# Designing a nanobody against ammonia monooxygenase

The target is ammonia monooxygenase from Alphaproteobacteria, possibly a single domain of it.

Target sequence: MAKAKIIDGHVFIHCPGCKRRHALNIDPANGRPAWGFNGNLDRPTFEPSLLERSGHYVSGQPQPPDCWLCNRAAAEDKKNYVCGVCHSFIRDGNIEFLGDSTHELAGKKVPLPDLESAD

Starting nanobody, numbered sequentially along its chain: QVQLVESGGGLVQAGGSLRLSCAASGSIFSYLDVGWYRQAPGKQRDFLAVITSGGRTVYADSVKGRFTISRDNAKNTAYLQMNSLKVEDTAVYYCAAFSNTNLRYDYWGQGTQVTVSS

The two are predicted to dock like this:
Amino acid sequence: MAKAKIIDGHVFIHCPGCKRRHALNIDPANGRPAWGFNGNLDRPTFEPSLLERSGHYVSGQPQPPDCWLCNRAAAEDKKNYVCGVCHSFIRDGNIEFLGDSTHELAGKKVPLPDLESAD
Amino acid sequence: QVQLVESGGGLVQAGGSLRLSCAASGSIFSYLDVGWYRQAPGKQRDFLAVITSGGRTVYADSVKGRFTISRDNAKNTAYLQMNSLKVEDTAVYYCAAFSNTNLRYDYWGQGTQVTVSS
Repeated sequence: MAKAKIIDGHVFIHCPGCKRRHALNIDPANGRPAWGFNGNLDRPTFEPSLLERSGHYVSGQPQPPDCWLCNRAAAEDKKNYVCGVCHSFIRDGNIEFLGDSTHELAGKKVPLPDLESAD
Repeated sequence: QVQLVESGGGLVQAGGSLRLSCAASGSIFSYLDVGWYRQAPGKQRDFLAVITSGGRTVYADSVKGRFTISRDNAKNTAYLQMNSLKVEDTAVYYCAAFSNTNLRYDYWGQGTQVTVSS
């Protein structure tokens, strides 16, 4: 079964660390930044890495400068929310999480689950 | 492509309530963070509330306790429930949707007018 699906110029994968789908834009139309994708739905590869934020700061830690939530929320709200990070490389149907990820698979490399069975 | 269309604006008495809707086209809505903003004439656009793709919410201090953001991904719609409205809440209200990844992009609606009369 496929590990990725293309809809509306986005490739969808199920992230075993976040336990939800990520949508990666592959359509550069209208100036949108886009991932490079090898076109293989069974063994997807993307470039560059995927960094997804669930988007707020951890009290007492540096705020991520490119988190839209951290950049938009009032300062008091920023102090009360944890900025989740999911940082990975997706290569040949595997996902390798970097150590700055804030979930339990940080630093581990695992196969991407089959997309339809993970939902 | 995602298109966002706000609705539910109008004229309301101070102390009243309105519910704004943000209807989205396309298949990626549930993967985007959704925010509500407003802009009064001559002022900068103000952040009001955001709901992440995972359902977490953040509010600006000026509306916390009075406004509630929610989303219904099955209907491709986000909502802003506005209670205890004040004259200073008069503005054009915008919804916006944002990618939450390192390759960032956003979508904005065209706005809906909310007018609060005393």

Structures and effects on binding alike come from a prediction model, and none was measured in a laboratory.

## 1. Position 33

What does p.Asp33Leu do in the nanobody's CDR1? The calculation strongly disfavors it. Asp33 has no steady contact with the target, yet with leucine there the model cannot place the nanobody reliably. No lost contact explains this, and the starting design remains the running best.

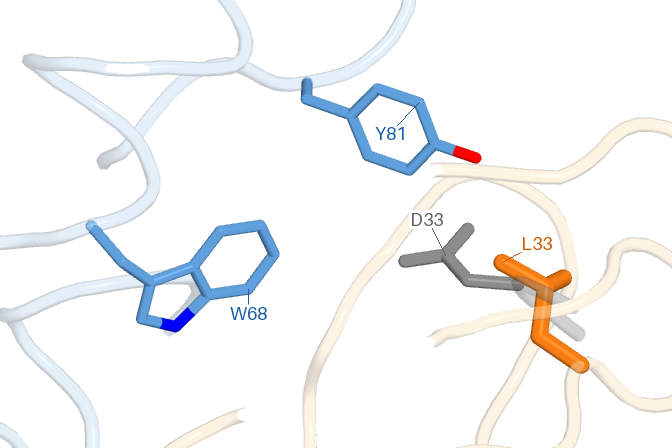
The p.Asp33Leu mutation with target Trp68 and Tyr81, showing the old side chain in gray, the new in orange and target residues in blue. Only one of the repeated predictions is pictured each time, with dashes for its possible hydrogen bonds; a bond that most other predictions lack is treated as absent in the text.

## 2. Position 107

How does p.Tyr107Trp fare in CDR3? The calculation is indifferent. Tyrosine only grazes target Arg32, whereas the larger indole rests against it, but binder Asn100 loses its backbone hydrogen bond to target Arg53. Gain and loss may cancel, and the mutation is not kept.

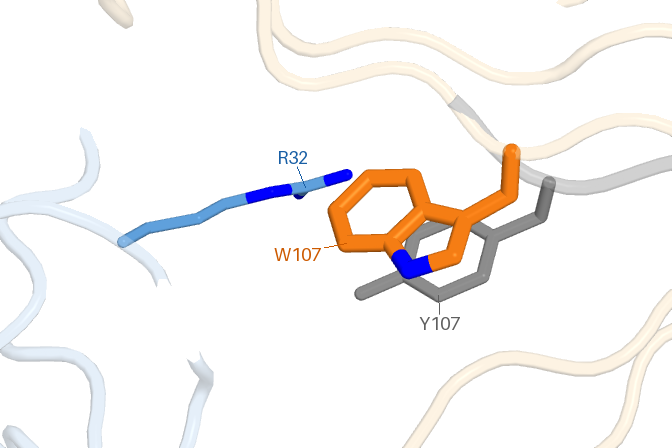
The p.Tyr107Trp mutation with target Arg32.

## 3. Position 103

What follows from p.Leu103Asn, also in CDR3? It is disfavored. Leucine lies against Pro33, Ala34 and Trp35 in a target loop, and asparagine leaves the binding pose uncertain. A polar amide is probably a poor partner for this nonpolar patch, so leucine stays.

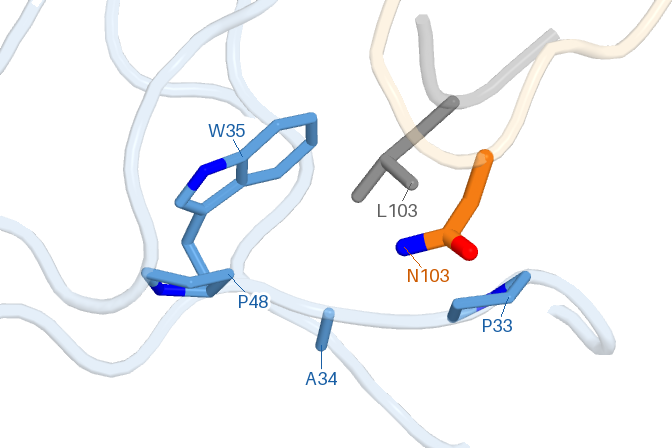
The p.Leu103Asn mutation with target Pro33, Ala34, Trp35 and Pro48.

## 4. Position 102

And p.Asn102Ser, next door? This design is heavily disfavored and set aside. Asn102 hydrogen-bonds to the backbone of target Ser49 and Leu51, and also pairs its own backbone with Leu51 and packs against it. Serine yields no dependable pose, plausibly because its short hydroxyl side chain cannot reproduce the amide's bonds.

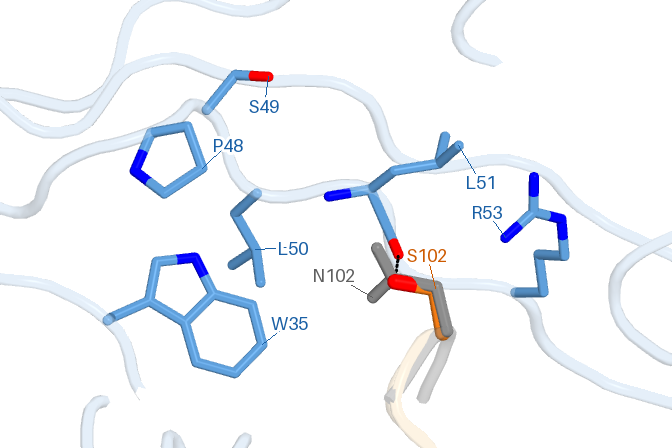
The p.Asn102Ser mutation with target Ser49, Leu50, Leu51 and neighboring residues.

## 5. Position 28

What happens with p.Ile28Gly in CDR1? The calculation disfavors it by a wide margin. Isoleucine covers His10 and Phe12 on a target strand, while the glycine variant finds no convincing placement. Removing the side chain likely costs hydrophobic packing and may loosen the loop, and Ile28 is retained.

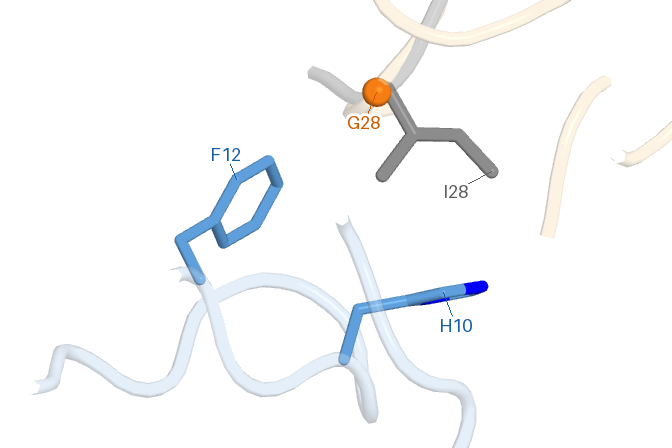
The p.Ile28Gly mutation laid onto the earlier pose, with target His10 and Phe12.

## 6. Position 50

How is p.Val50Asp received in CDR2? It is sharply disfavored. Valine sits against target Trp68, and with aspartate the model settles on no clear complex. Burying a carboxylate would sacrifice its favorable contact with water, a likely cost here. Valine stays.

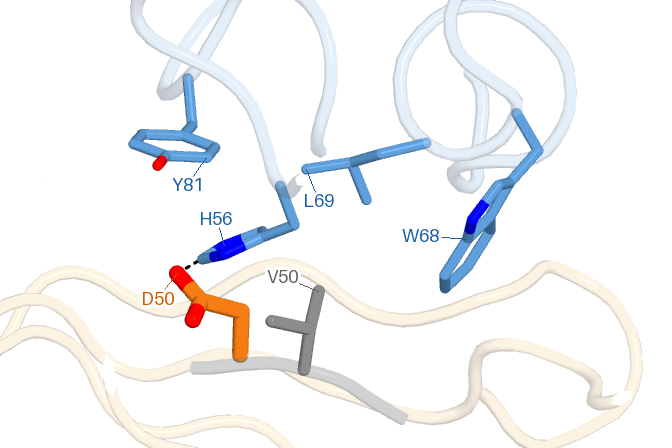
The p.Val50Asp mutation with target His56, Trp68, Leu69 and Tyr81.

## 7. Positions 102 and 104

What of p.Asn102Asp + p.Arg104Tyr in CDR3? The pair is strongly disfavored and dropped. Binder Arg104 has no steady partner to lose, but aspartate at 102, although shaped like asparagine, lacks the amide that can donate hydrogen bonds to the target's backbone. That could explain why no reliable pose emerges, though the two mutations cannot be separated.

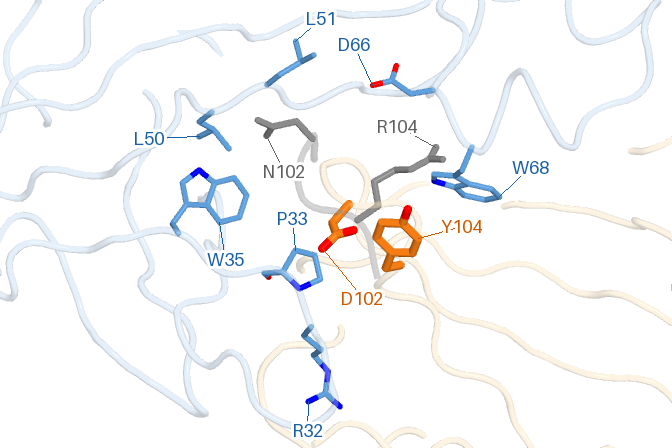
The p.Asn102Asp + p.Arg104Tyr mutations laid onto the earlier pose, with target Trp35, Leu50, Leu51, Asp66 and Trp68.

## 8. Position 52

What comes of p.Thr52Ser in CDR2? The calculation favors it, making this the running best. Threonine has no steady contact, and serine, one methyl group smaller, just brushes target Gly55. Binder Leu103 gains contact with target Pro48, while binder Val50 and Val58 leave target Trp68 and Asp77, respectively. These small rearrangements do not clearly explain the gain.

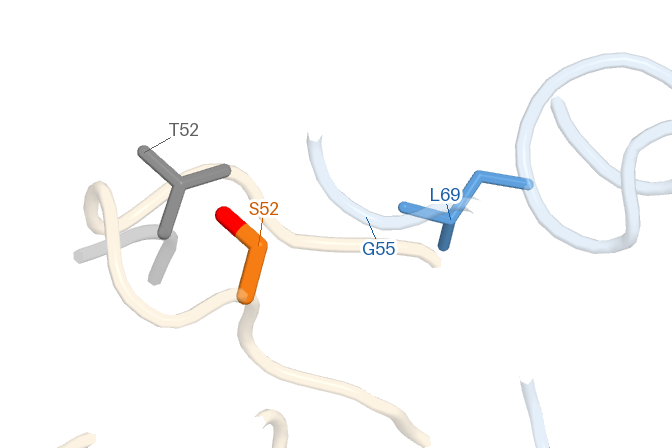
The p.Thr52Ser mutation with target Gly55 and Leu69.

## 9. Position 98

How does p.Phe98Tyr fare in CDR3? It is neither favored nor disfavored, and is not adopted. Phenylalanine skims target Tyr57 and Ser59. In a shifted pose, tyrosine meets target Trp68, as does binder Val50, while binder Gln1 loses a hydrogen bond to target Arg32. The changes appear to balance.

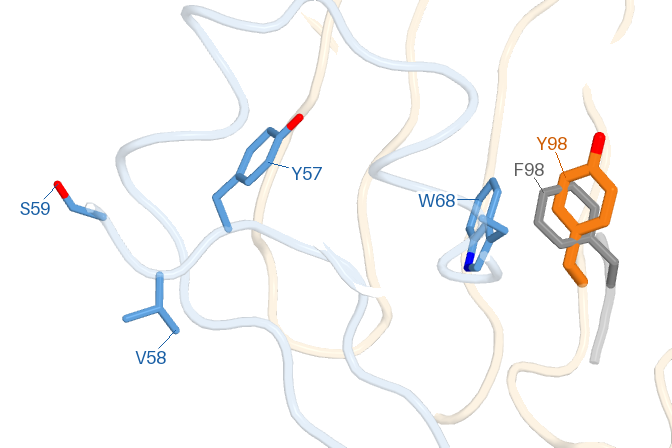
The p.Phe98Tyr mutation with target Tyr57, Val58, Ser59 and Trp68.

## 10. Positions 33 and 107

What does p.Asp33Glu + p.Tyr107His bring to CDR1 and CDR3? The calculation disfavors the combination, so it is left behind. Aspartate only grazes target Gly55 and Tyr57, whereas the longer glutamate forms a salt bridge with target Arg20 and rests on Tyr81. Histidine gives up tyrosine's faint contact with target Arg32.

The nanobody also moves, separating binder Tyr31 from target Ala23 and binder Leu103 from target Pro48. A new salt bridge does not guarantee a better interface overall.

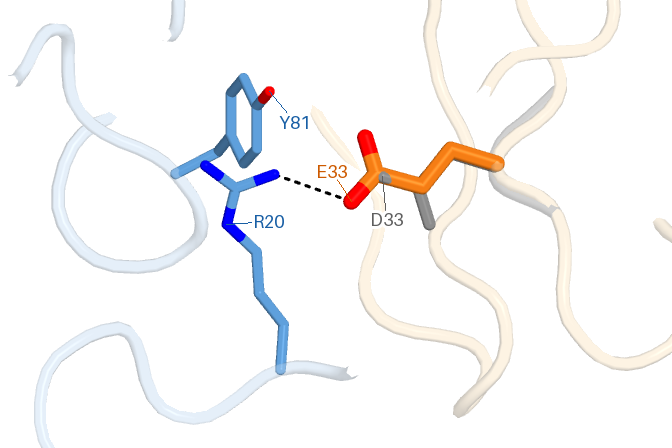
The p.Asp33Glu mutation with target Arg20 and Tyr81, the old binder laid onto the new pose.

## 11. Positions 54, 57 and 101

Where does p.Gly54Gln + p.Thr57Ile + p.Thr101Asp lead? It is favored, and all three mutations enter the running best. In CDR2, two positions without steady contacts now reach the target: Gln54 lies against target Arg20, and Ile57 lightly touches target Tyr81.

In CDR3, threonine packs against target Trp35, Leu50 and Glu52. Aspartate keeps only the Trp35 packing and brings its negative charge near Glu52, which would ordinarily be a penalty. No single mutation can take the credit, and Asp101 may simply be tolerated.

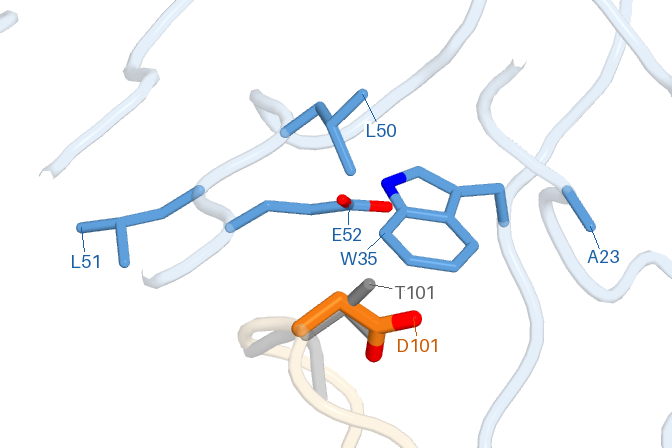
The p.Thr101Asp mutation with target Trp35, Leu50, Glu52 and neighboring residues.

## 12. Positions 57, 100 and 104

What about p.Ile57Leu + p.Asn100Trp + p.Arg104Asn? This design is disfavored and goes no further. The pose shifts, and binder residue 57 trades a light touch on target Tyr81 for a backbone hydrogen bond to Asn80. Binder residue 104 moves from target Val58 to Arg53.

Tryptophan at 100 leans on target Glu52 and Ser54, in place of asparagine's backbone bond to Arg53. Its bulk may disturb CDR3's fit along this strand, but its effect is not isolated.

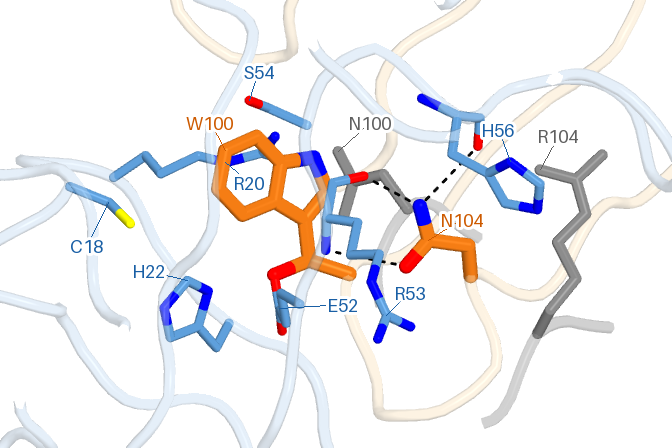
The p.Asn100Trp + p.Arg104Asn mutations with target Glu52, Arg53, Ser54 and neighboring residues.

## 13. Position 107

What does p.Tyr107Asp do? The calculation strongly disfavors it, and tyrosine stays. Both residues merely graze target Arg32, so the new charge earns no salt bridge. The pose shifts, and binder Tyr31 loses its packing against target Arg21. Since tryptophan is tolerated at 107, a large aromatic ring may help support CDR3, although the contacts do not establish this.

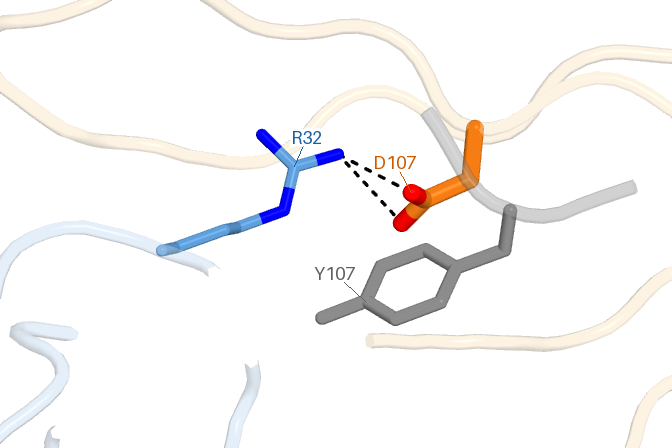
The p.Tyr107Asp mutation with target Arg32.

## 14. Position 103

How does p.Leu103Phe fare? The calculation favors it, and it joins the running best. Phenylalanine contacts the same target residues as leucine: Pro33, Ala34, Trp35 and Pro48. Nearby, binder Tyr105 gains hydrogen bonds to target Asn25 and the backbone of Pro33.

Taken with the asparagine result, this suggests that the patch suits a hydrophobic side chain, with a broad ring covering it better than leucine does.

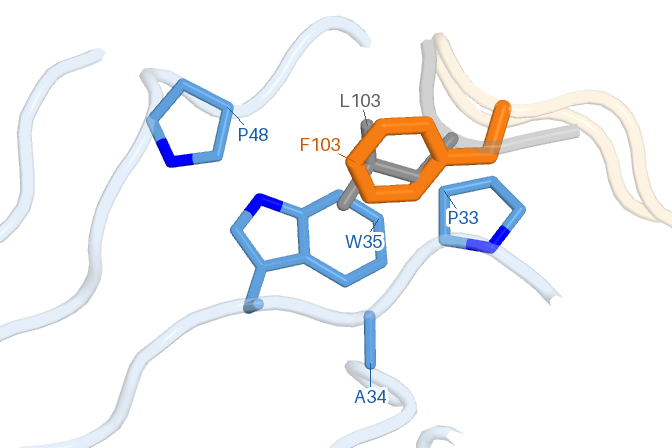
The p.Leu103Phe mutation with target Pro33, Ala34, Trp35 and Pro48.

## 15. Position 98

What does p.Phe98Tyr do in the present background? Here it is disfavored and not kept. Phenylalanine now rests on target Trp68, whereas tyrosine lies against target Val58. Despite some new contacts elsewhere, binder Ile28 loses target Phe12, and binder Asp106 loses its bonds to target Arg32. The same mutation was neutral earlier, so its effect seems to depend on the surrounding sequence and pose.

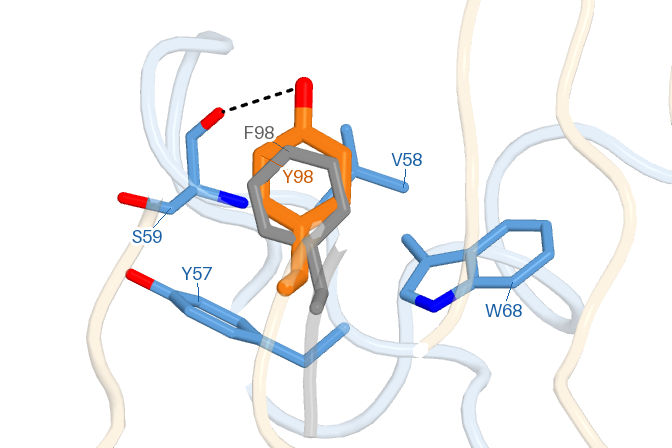
The p.Phe98Tyr mutation with target Tyr57, Val58, Ser59 and Trp68.

## 16. Positions 27, 28 and 105

What results from p.Ser27Pro + p.Ile28Met + p.Tyr105His? The set is heavily disfavored and discarded. In CDR1, proline packs against target Ile7, Asp8 and Phe12, which serine only brushes. Methionine keeps isoleucine's contact with target His10 but exchanges Phe12 for Ala23.

In CDR3, histidine retains only the packing against target Arg32, losing tyrosine's hydrogen bonds to Asn25 and Pro33. Its shorter reach is a plausible cause, though the CDR1 mutations may contribute.

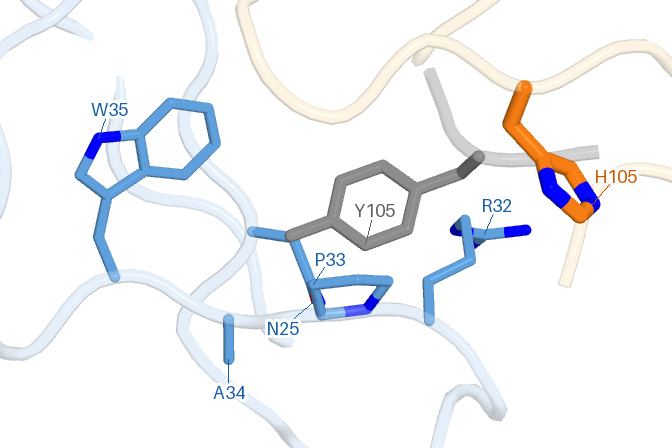
The p.Tyr105His mutation with target Asn25, Arg32, Pro33, Ala34 and Trp35.

## 17. Positions 58, 105 and 106

And p.Val58Ile + p.Tyr105Arg + p.Asp106Val? The calculation disfavors this design by a large margin, leaving the running best unchanged. Beforehand, binder Val58 in CDR2 contacts target Leu69, Arg72 and Ala73, Tyr105 bonds to target Asn25 and Pro33, and Asp106 forms a salt bridge with target Arg32. Afterward, no trustworthy pose remains. Arginine at 105 might be repelled by target Arg32, but any of the three mutations could be responsible.

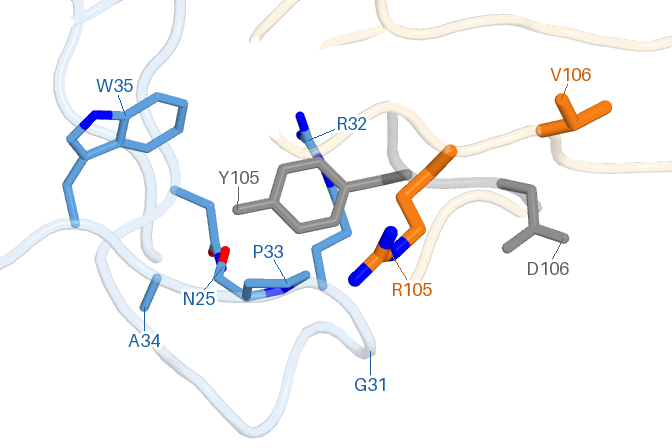
The p.Tyr105Arg + p.Asp106Val mutations with target Asn25, Arg32, Pro33 and neighboring residues.

## 18. Position 31

What follows from p.Tyr31Gln in CDR1? It is strongly disfavored, so tyrosine remains. The ring spans target Phe12, Arg21 and Ala23, while glutamine reaches only Phe12. The pose shifts, and binder Phe103 and Tyr105 lose target Ala34 and Asn25, respectively. The broad aromatic face probably helps seat the whole nanobody.

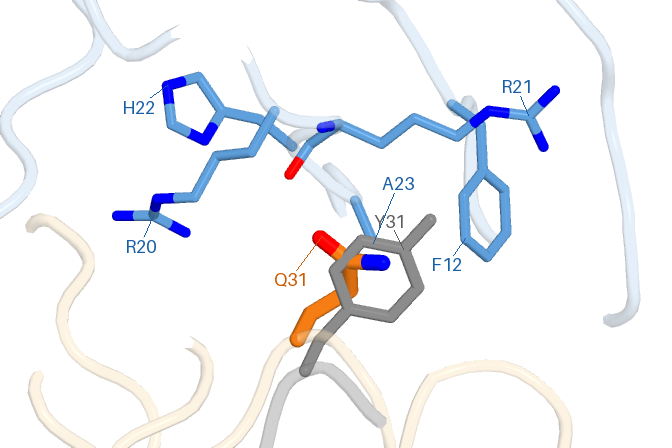
The p.Tyr31Gln mutation with target Phe12, Arg20, Arg21, His22 and Ala23.

## 19. Positions 104 and 106

How does p.Arg104Lys + p.Asp106Glu fare in CDR3? The pair is favored by the calculation and becomes the running best. Both charges are preserved, yet neither new residue has a steady target contact. Residue 104 leaves target Asp66, and residue 106 gives up its salt bridge and backbone hydrogen bond with target Arg32.

In the shifted pose, binder Asp33 leaves target Trp68 and hydrogen-bonds to Ser59, while binder Gln1 bonds to target Asn30. The benefit may come from this repositioning, and cannot be assigned to either mutation alone.

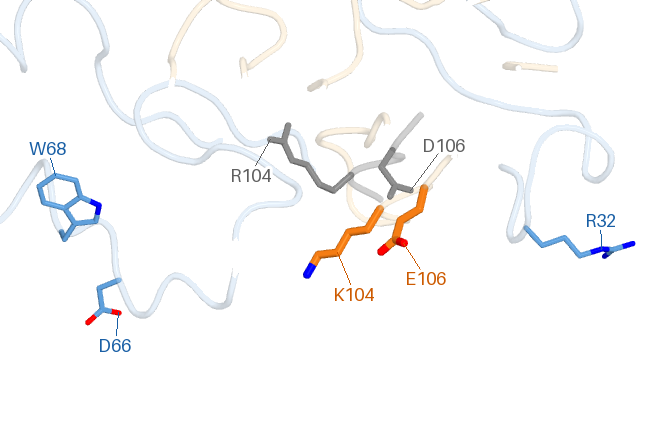
The p.Arg104Lys + p.Asp106Glu mutations with target Arg32, Asp66 and Trp68.

## What this target wants from a binder

The best design overall carries p.Thr52Ser + p.Gly54Gln + p.Thr57Ile + p.Thr101Asp + p.Leu103Phe + p.Arg104Lys + p.Asp106Glu. The calculation strongly favors it over the start and models its interface with confidence.

Final sequence: QVQLVESGGGLVQAGGSLRLSCAASGSIFSYLDVGWYRQAPGKQRDFLAVISSQGRIVYADSVKGRFTISRDNAKNTAYLQMNSLKVEDTAVYYCAAFSNDNFKYEYWGQGTQVTVSS

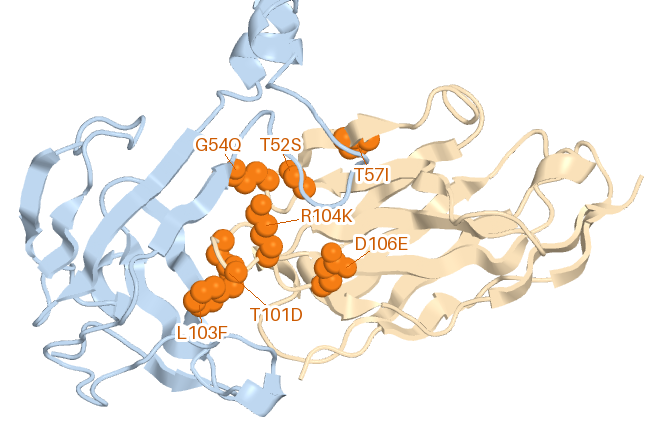
The whole final complex, with the target in pale blue, the binder in pale orange and side chains that differ from the start as orange spheres.

In CDR3, the predictions favor an amide at 102 to bond with the backbone of target Ser49 and Leu51, alongside Asn100's backbone pairing with target Arg53. They favor a large hydrophobic residue at 103, with phenylalanine the best tried, against target Pro33, Ala34, Trp35 and Pro48. Tyrosine at 105 appears well suited to bridging target Asn25 and Pro33, although it was only replaced in combination with other mutations.

In CDR1, they favor hydrophobic Ile28 on target His10 and Phe12, aromatic Tyr31 across target Phe12 and Arg21 to Ala23, and Asp33, which in the final model bonds to target Ser59. In CDR2, nonpolar Val50 and small Ser52 both rest against target Val58.

The predictions argue against stripping side chains from the CDR1 anchors, shortening Asn102, making 103 polar, putting leucine at 33, or placing aspartate at 50 or 107. Salt bridges are a poor guide here, since one design gains a bridge and is disfavored while another loses one and is favored. What the predictions support more consistently is hydrophobic coverage of the Phe12 and Trp35 patches, with hydrogen bonds along the target's backbone.